The surface in question, on the ribosomal subunit interface protein from Sutterellaceae, is made of β-strands and a neighbouring helix. It mixes hydrophobic side chains with polar and charged ones, and the binder that covers it is a nanobody.

Target sequence: MTAQIVFHGINRSAAVEAAVNEKLEGLAKFDNQIGPCKVTVTQEGHQTMGPFTIRVDLVASGRNLIVTRTNQDVMAALTESFDTIRRSVVEEADKRRQH

Starting nanobody: DVQLVESGGGLVQPGGSLRLSCAASGFTINDKVMGWFRQAPGKEREFIGAILPFLGFVYYAVSEKGRFTISRDNSKNTLYLQMNSLRPEDTAVYYCAAADSEVISLSPDDYDYWGQGTLVTVSS

Co-folded model of the target and the binder:
């Protein structure tokens, strides 16, 4: 599976795209109903050192989830965003098991 | 105990503006996902938008883009919905909601706390 990846205010980065798709694949371990994913990478203005904002729009098990993280390091923002999504996915799976 | 109280609803003319408030008690609004929903008669609750904890990123439903603004005042522990260019189809009960979550969800089922609602009527 692959995400739709959009860059605003910054050139496309193969490294960021690869990292996004790797993190998306990692979510499938925790939820077998991962749907559409869009990742938006934004840098405002003309700064070259950040901040970078990562927005993830994800459908997982029929839930539309949105998370945003900002960091001076684009890879840190990406990791923080997907870790947050992962926690939400795991929490929902845990709730379903308690029934 | 957690409580959300909406206010500011009322009757407005088409094209008018209205600001709704949601006063929170029992928790700090900066610590939760806070959102606005509305429910027109005979319809399901519809997501308007929400704001993330700490970061303050706001996500809006596509249909509401540009007319509505969500903000918060942490010193007053209050969430706001500024509505401009109101239309008769905006007539609904408007609800404030909160979730113990780090992600915004468009589904009402993912929100843990709800206010009683405030009625907004846009008369043609």
């Amino acid at each position: 599976m692959t995400a739709q990846i959009v860059f605003h205010g910054i050139n496309r980065s193969a490294a960021v795209e690869a990292a996004v798709n790797e993190k998306l694949e990692g979510l499938a371990k925790f939820d077998n109903q991962i749907g559409p994913c869009k990742v938006t990478v934004t840098q405002e203005g003309h700064q070259t050192m950040g901040p970078f904002t990562i927005r993830v729009d994800l459908v997982a098990s029929g839930r539309n989830l949105i998370v945003t993280r900002t960091n001076q390091d684009v890879m840190a923002a990406l990791t923080e965003s997907f870790d947050t999504i992962r926690r939400s996915v795991v929490e929902e799976a845990d709730k379903r098991r308690q029934h | 105990d957690v409580q959300l109280v909406e206010s500011g609803g009322g009757l407005v003319q088409p094209g008018g503006s209205l600001r709704l408030s949601c006063a929170a008690s029992g928790f700090t609004i900066n610590d939760k996902v806070m959102g606005w929903f509305r429910q027109a008669p005979g319809k399901e609750r519809e997501f308007i938008g929400a704001i993330l904890p700490f970061l303050g990123f706001v996500y809006y439903a596509v249909s509401e883009k540009g007319r509505f603004t969500i903000s918060r005042d942490n010193s007053k522990n209050t969430l706001y919905l500024q509505m401009n260019s109101l239309r008769p189809e905006d007539t609904a009960v408007y609800y404030c909601a909160a979730a113990d979550s780090e992600v915004i969800s468009l589904s009402p089922d993912d929100y843990d706390y709800w206010g009683q609602g405030t009625l907004v009527t846009v008369s043609s």

Every structure and binding effect described here is computed; none is measured. Residues are numbered sequentially along each chain, without an antibody numbering scheme. Each trial changes the nanobody's binding loops, or CDRs, and is compared with the template, the best design so far.

## Trial 1: Position 55

Problem: What does glutamine in place of Leu55 do in CDR2?

Solution: The modelled interface improves greatly, and this variant becomes the template. The starting design has no reliable placement on the target, whereas Gln55 hydrogen-bonds to the backbone of the target's Thr68. Leucine's side chain cannot form that bond, so the amide plausibly helps locate the loop.

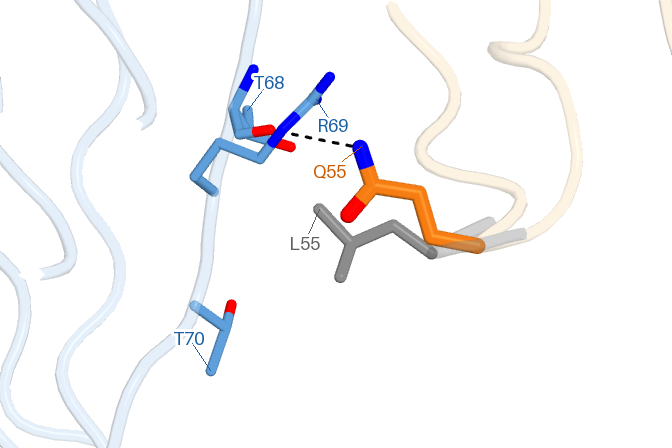
Glutamine in place of Leu55, with the old side chain gray, the new one orange, and the target's Thr68, Arg69 and Thr70 blue. Only one of the repeated predictions is pictured each time, with dashes for its possible hydrogen bonds; some don't hold up in repeat predictions, and the text doesn't count them.

## Trial 2: Position 54

Problem: How much difference does glycine in place of Phe54 make, next door in CDR2?

Solution: The prediction is about level, and the template stays. Neither residue keeps a steady contact with the target, so the ring appears dispensable.

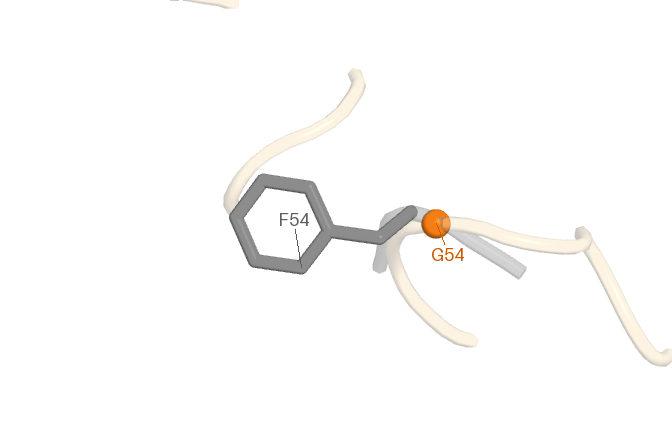
Glycine in place of Phe54, with no target residue near enough to draw.

## Trial 3: Positions 59 and 105

Problem: What follows from glutamine in place of Tyr59 in CDR2, with isoleucine in place of Ser105 in CDR3?

Solution: The pair comes out far behind in the prediction, with no dependable bound arrangement. Tyr59 rests against the target's Arg55 and Ile66, while Ser105 only grazes its Asn64 and Leu65. Lost aromatic packing, added bulk or both could be responsible.

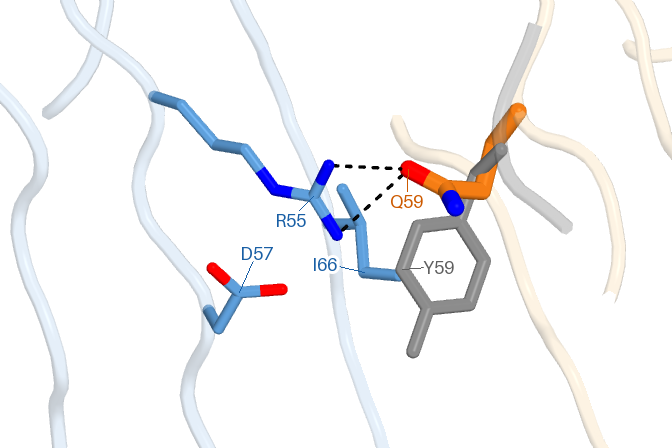
Glutamine in place of Tyr59, near the target's Arg55, Asp57 and Ile66.

## Trial 4: Position 104

Problem: Both are hydrophobic, so how does phenylalanine in place of Ile104 fare in CDR3?

Solution: The modelled interface deteriorates sharply, and the nanobody's placement becomes uncertain. Ile104 lies against the target's Ile66, and their backbones share a hydrogen bond, as paired strands do. Isoleucine's β-branched shape favors strand geometry, which the larger ring may disturb.

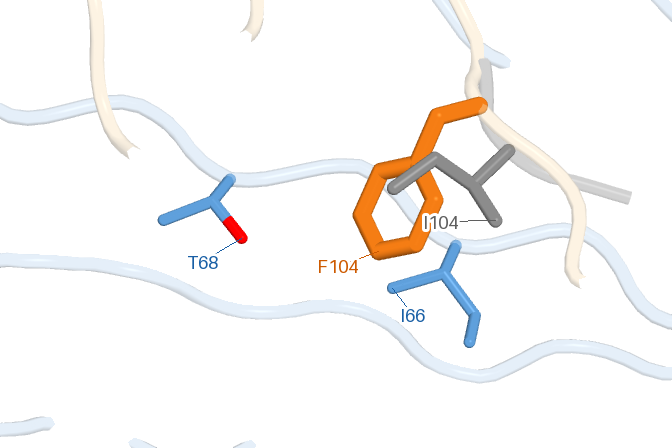
Phenylalanine in place of Ile104, beside the target's Ile66 and Thr68.

## Trial 5: Positions 52, 57 and 110

Problem: CDR2 takes tryptophan in place of Leu52 and glutamate in place of Phe57, while CDR3 takes glutamine in place of Asp110. What results?

Solution: This variant falls far behind in the prediction and yields no convincing complex. In the template, Leu52 touches the target's Val67, Phe57 lies against its Arg55 and Thr68, and Asp110 forms a salt bridge with its Arg63. Size, packing and charge all shift together, so no single change can be blamed.

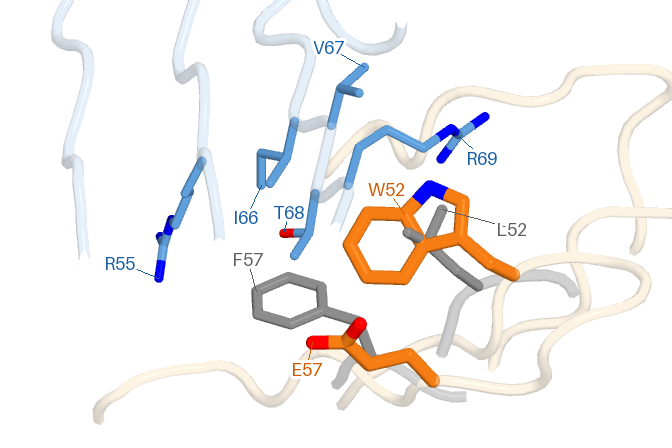
Tryptophan in place of Leu52 and glutamate in place of Phe57, near the target's Arg55, Val67 and Thr68.

## Trial 6: Position 102

Problem: What happens with leucine in place of Glu102 in CDR3?

Solution: The modelled interface deteriorates greatly, leaving no trustworthy placement. Glu102 forms salt bridges with the target's Arg69 on a strand and Arg87 on the helix, and touches its Thr84. Leucine cannot pair with either arginine, which probably explains the loss.

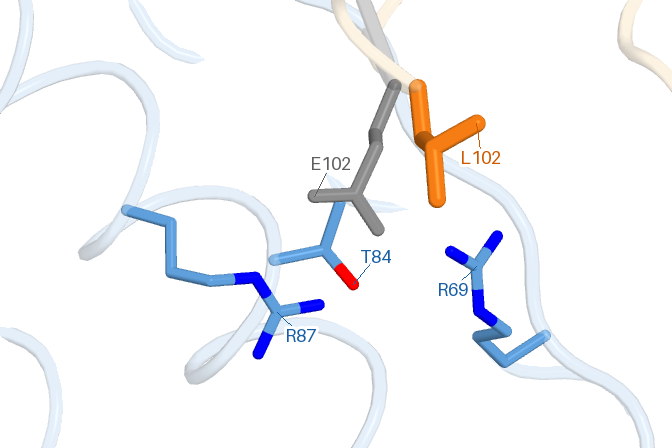
Leucine in place of Glu102, among the target's Arg69, Thr84 and Arg87.

## Trial 7: Positions 59 and 103

Problem: Suppose CDR2 has leucine in place of Tyr59, and CDR3 has tyrosine in place of Val103. Which way does the prediction move?

Solution: The variant comes out far behind and cannot be placed reliably. Val103 nestles between the target's strand residues Leu65 and Val67 and helix residues Thr84 and Ser88, where tyrosine may be too large. Removing the Tyr59 ring from the target's Arg55 and Ile66 may also contribute.

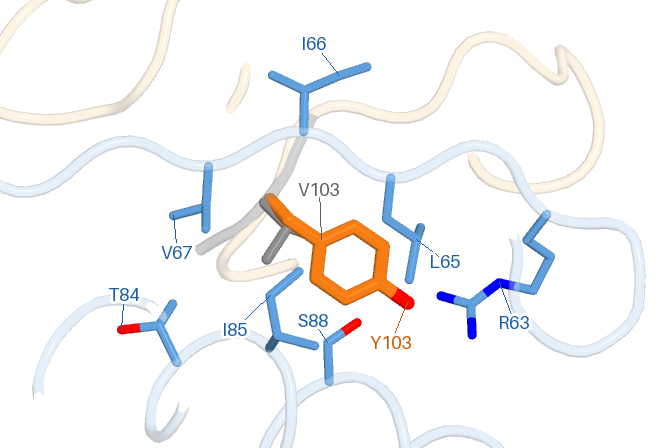
Tyrosine in place of Val103, laid onto the template's pose, with the target's Leu65, Val67, Thr84 and Ser88.

## Trial 8: Positions 59, 102 and 105

Problem: What about asparagine in place of Tyr59, serine in place of Glu102 and arginine in place of Ser105?

Solution: Together they leave the design far behind in the prediction, its bound position unresolved. They remove the ring at 59 and the acid that pairs with the target's Arg69 and Arg87. Position 105, formerly in light contact, also brings positive charge toward an arginine-rich surface. Any of these could hurt.

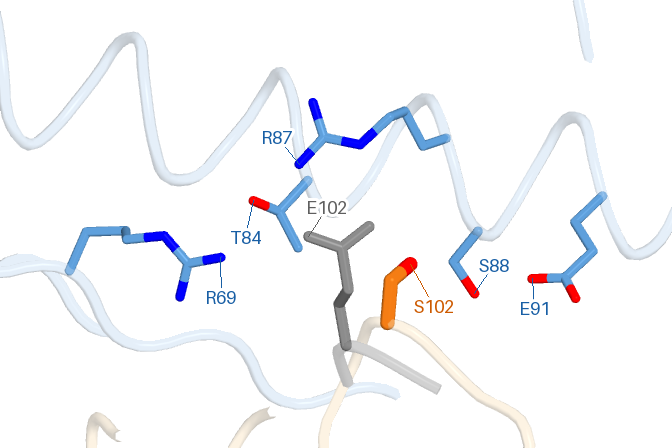
Serine in place of Glu102, near the target's Arg69, Thr84 and Arg87.

## Trial 9: Position 110

Problem: Asparagine in place of Asp110 keeps this CDR3 residue's shape and removes its charge. What is the effect?

Solution: The modelled interface deteriorates markedly. Asp110 forms a salt bridge with the target's Arg63 but also sits near its like-charged Glu92. Asn110 only brushes them, and the nanobody's Val103 loses contact with the target's Leu65. The salt bridge seems to outweigh any repulsion.

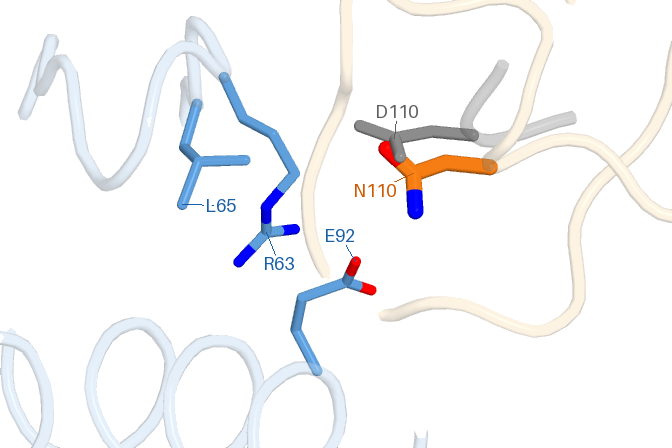
Asparagine in place of Asp110, with the target's Arg63, Leu65 and Glu92.

## Trial 10: Position 106

Problem: How does CDR3 respond to tyrosine in place of Leu106?

Solution: The design drops far behind in the prediction, and no credible complex emerges. Leu106 lies against the target's Asn64, with a hydrogen bond joining their backbones. A bulky ring may be hard to fit without upsetting that pairing.

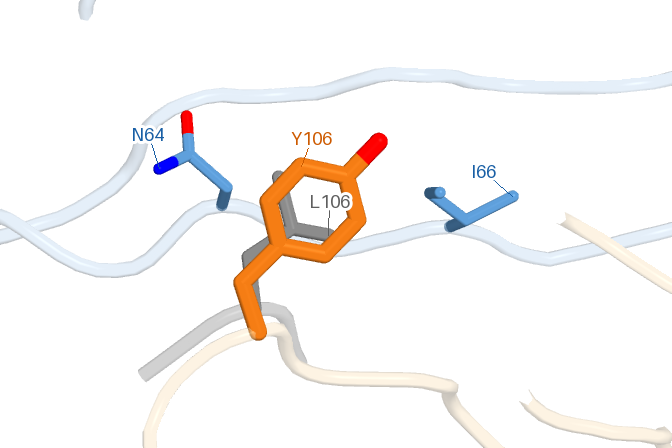
Tyrosine in place of Leu106, beside the target's Asn64 and Ile66.

## Trial 11: Positions 32, 54 and 106

Problem: What comes of tyrosine in place of Lys32 in CDR1, glycine in place of Phe54 in CDR2 and aspartate in place of Leu106 in CDR3?

Solution: The modelled interface improves greatly, and all three changes join Gln55 in the template. Asp106 keeps leucine's contacts with the target's Asn64 and adds hydrogen bonds to that residue's backbone and side chain. The nanobody's Ser107 now meets the target's Arg63. Positions 32 and 54 have no steady contact before or after, so the short, polar Asp106 is the likeliest contributor, though it is not tested alone.

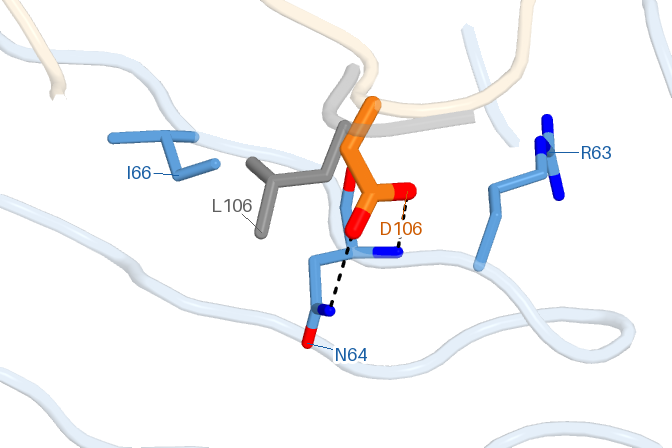
Aspartate in place of Leu106, with the target's Arg63, Asn64 and Ile66.

## Trial 12: Positions 59, 104 and 105

Problem: How does this template fare with tryptophan in place of Tyr59, leucine in place of Ile104 and tyrosine in place of Ser105?

Solution: It comes out far behind in the prediction, without a reliable placement. Tyr59 and Ile104 both touch the target's Ile66, while Ser105 skims its Arg63, Asn64 and Leu65. Larger rings and altered branching may spoil the fit along this strand.

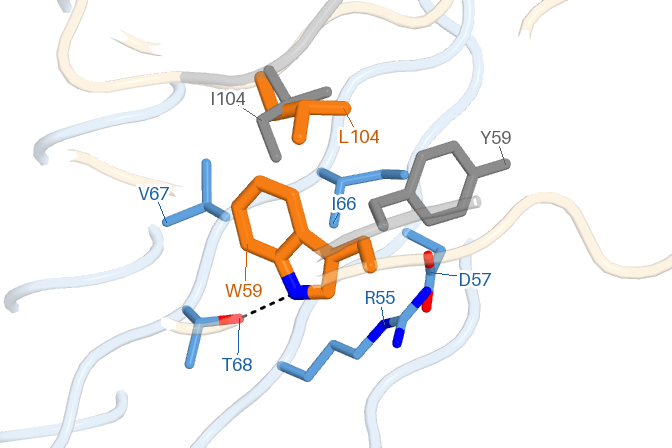
Tryptophan in place of Tyr59 and leucine in place of Ile104, near the target's Arg55 and Ile66.

## Trial 13: Positions 56 and 100

Problem: What do asparagine in place of Gly56 in CDR2 and asparagine in place of Asp100 in CDR3 do together?

Solution: They come out ahead in the prediction, and both enter the template. Neither position holds a steady target contact before or after, although the nanobody's Leu52 gains contact with the target's Thr68. The loops may settle differently, but the contacts give no direct explanation.

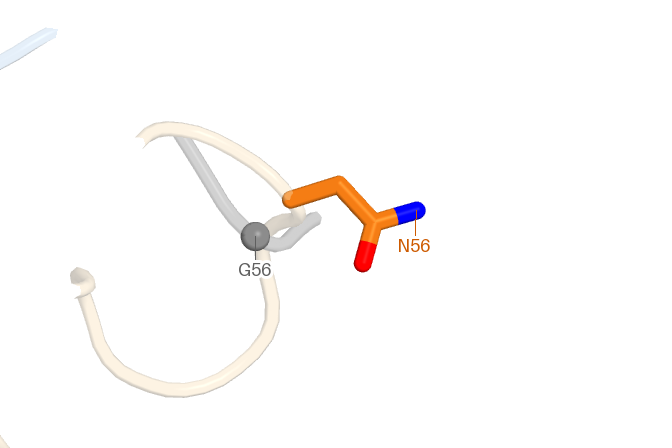
Asparagine in place of Gly56, with no target residue close enough to show.

## Trial 14: Positions 57 and 106

Problem: Where do tryptophan in place of Phe57 and asparagine in place of Asp106 leave the design?

Solution: The modelled interface deteriorates, so the template stays. Trp57 touches the target's Arg55, Ile66 and Thr68 just as phenylalanine does, and the nanobody's Tyr59 regains contact with that arginine. Asn106 keeps its bonds to the backbone of the target's Asn64 but loses the bond to its side chain. That loss may be the cause, though the larger ring cannot be excluded.

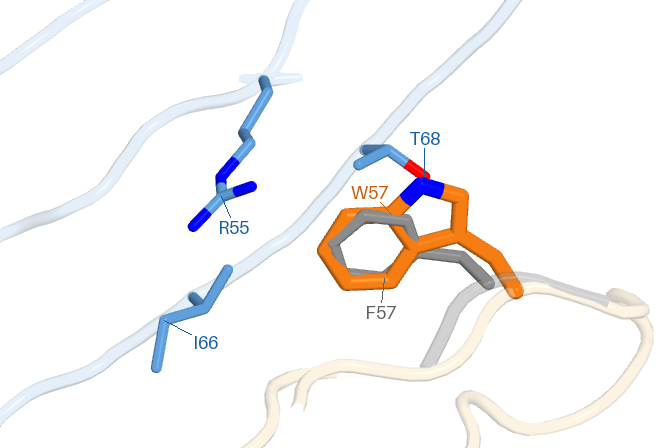
Tryptophan in place of Phe57, against the target's Arg55, Ile66 and Thr68.

## Trial 15: Positions 104 and 105

Problem: What if CDR3 has leucine in place of Ile104 and histidine in place of Ser105?

Solution: The variant lands far behind in the prediction. Leu104 retains the contacts with the target's Ile66, His105 leans on its Leu65, and packing is gained at its Arg55 and Arg63. However, the nanobody's Leu52 leaves the target's Val67, and Asp106 loses its backbone pairing with the target's Asn64. Extra packing apparently cannot compensate for a disturbed alignment.

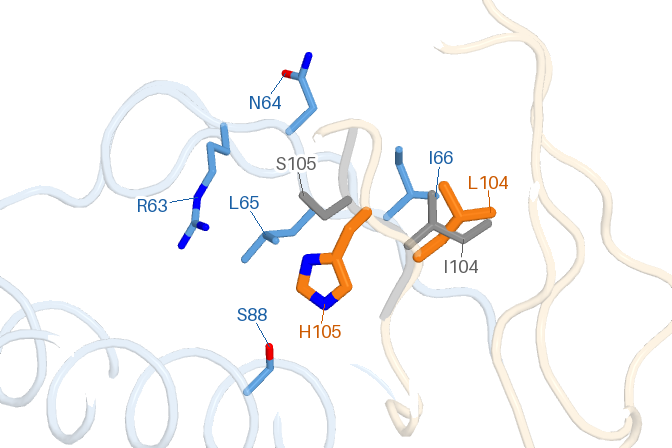
Leucine in place of Ile104 and histidine in place of Ser105, along the target's Asn64, Leu65 and Ile66.

## Trial 16: Positions 103 and 107

Problem: What is the effect of phenylalanine in place of Val103 and tyrosine in place of Ser107, both in CDR3?

Solution: The modelled interface deteriorates steeply. Val103 touches the target's Leu65, Val67, Thr84, Ile85 and Ser88, of which phenylalanine keeps only Leu65 and Ser88. Tyr107 meets the target's Arg63, as serine does. This suggests that a ring at 103 cannot sit where valine does, although the changes are not separated.

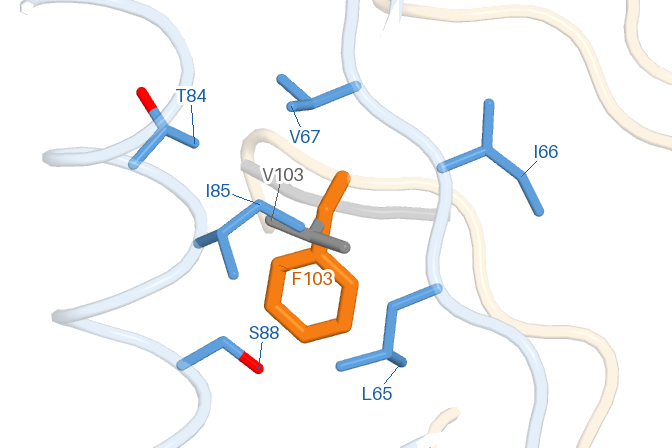
Phenylalanine in place of Val103, with the target's Leu65, Val67, Thr84, Ile85 and Ser88.

## Trial 17: Positions 57 and 104

Problem: How does leucine in place of Phe57 combine with phenylalanine in place of Ile104?

Solution: The pair comes out far behind in the prediction, with the placement again uncertain. Phe57 and Ile104 both rest on the target's Ile66 in the template. Phenylalanine at 104 has a similar effect alone in trial 4 and may suffice here, so leucine's role remains unknown.

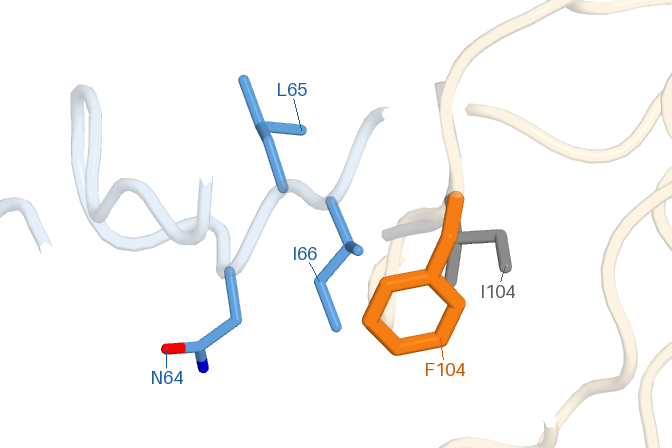
Phenylalanine in place of Ile104, near the target's Asn64, Leu65 and Ile66.

## What the target wants

The best design is that of trial 13, far ahead of the start in the prediction and with a confidently modelled interface. It carries Tyr32, Gly54, Gln55, Asn56, Asn100 and Asp106.

Final nanobody: DVQLVESGGGLVQPGGSLRLSCAASGFTINDYVMGWFRQAPGKEREFIGAILPGQNFVYYAVSEKGRFTISRDNSKNTLYLQMNSLRPEDTAVYYCAAANSEVISDSPDDYDYWGQGTLVTVSS

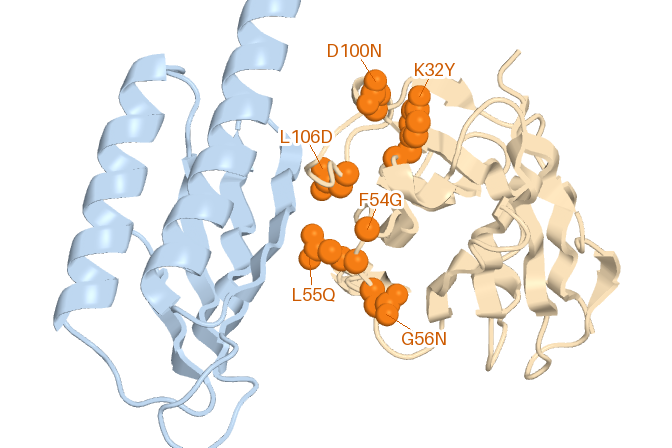
The whole final complex, with the target pale blue, the nanobody pale orange and side chains that differ from the start as orange spheres.

The predictions favor a CDR3 that pairs backbone to backbone with the target's strand at Asn64 and Ile66. In that loop they favor a compact valine at 103, between the target's strand and helix, isoleucine at 104, and a short hydrogen-bonding residue at 106, where the best design has aspartate. Acids flank this stretch: Glu102 pairs with the target's Arg69 and Arg87, and Asp110 with its Arg63.

In CDR2, they favor glutamine at 55 to hydrogen-bond with the target's Thr68. The nanobody's Leu52, Phe57 and Tyr59 supply hydrophobic and aromatic packing, though they are changed only in combinations, so their individual needs are less certain.

The predictions argue most clearly against neutralizing Glu102 or Asp110 and against aromatic rings at 104 or 106. Bulk at 103 and 105 also looks unfavorable, on the weaker evidence of combined changes.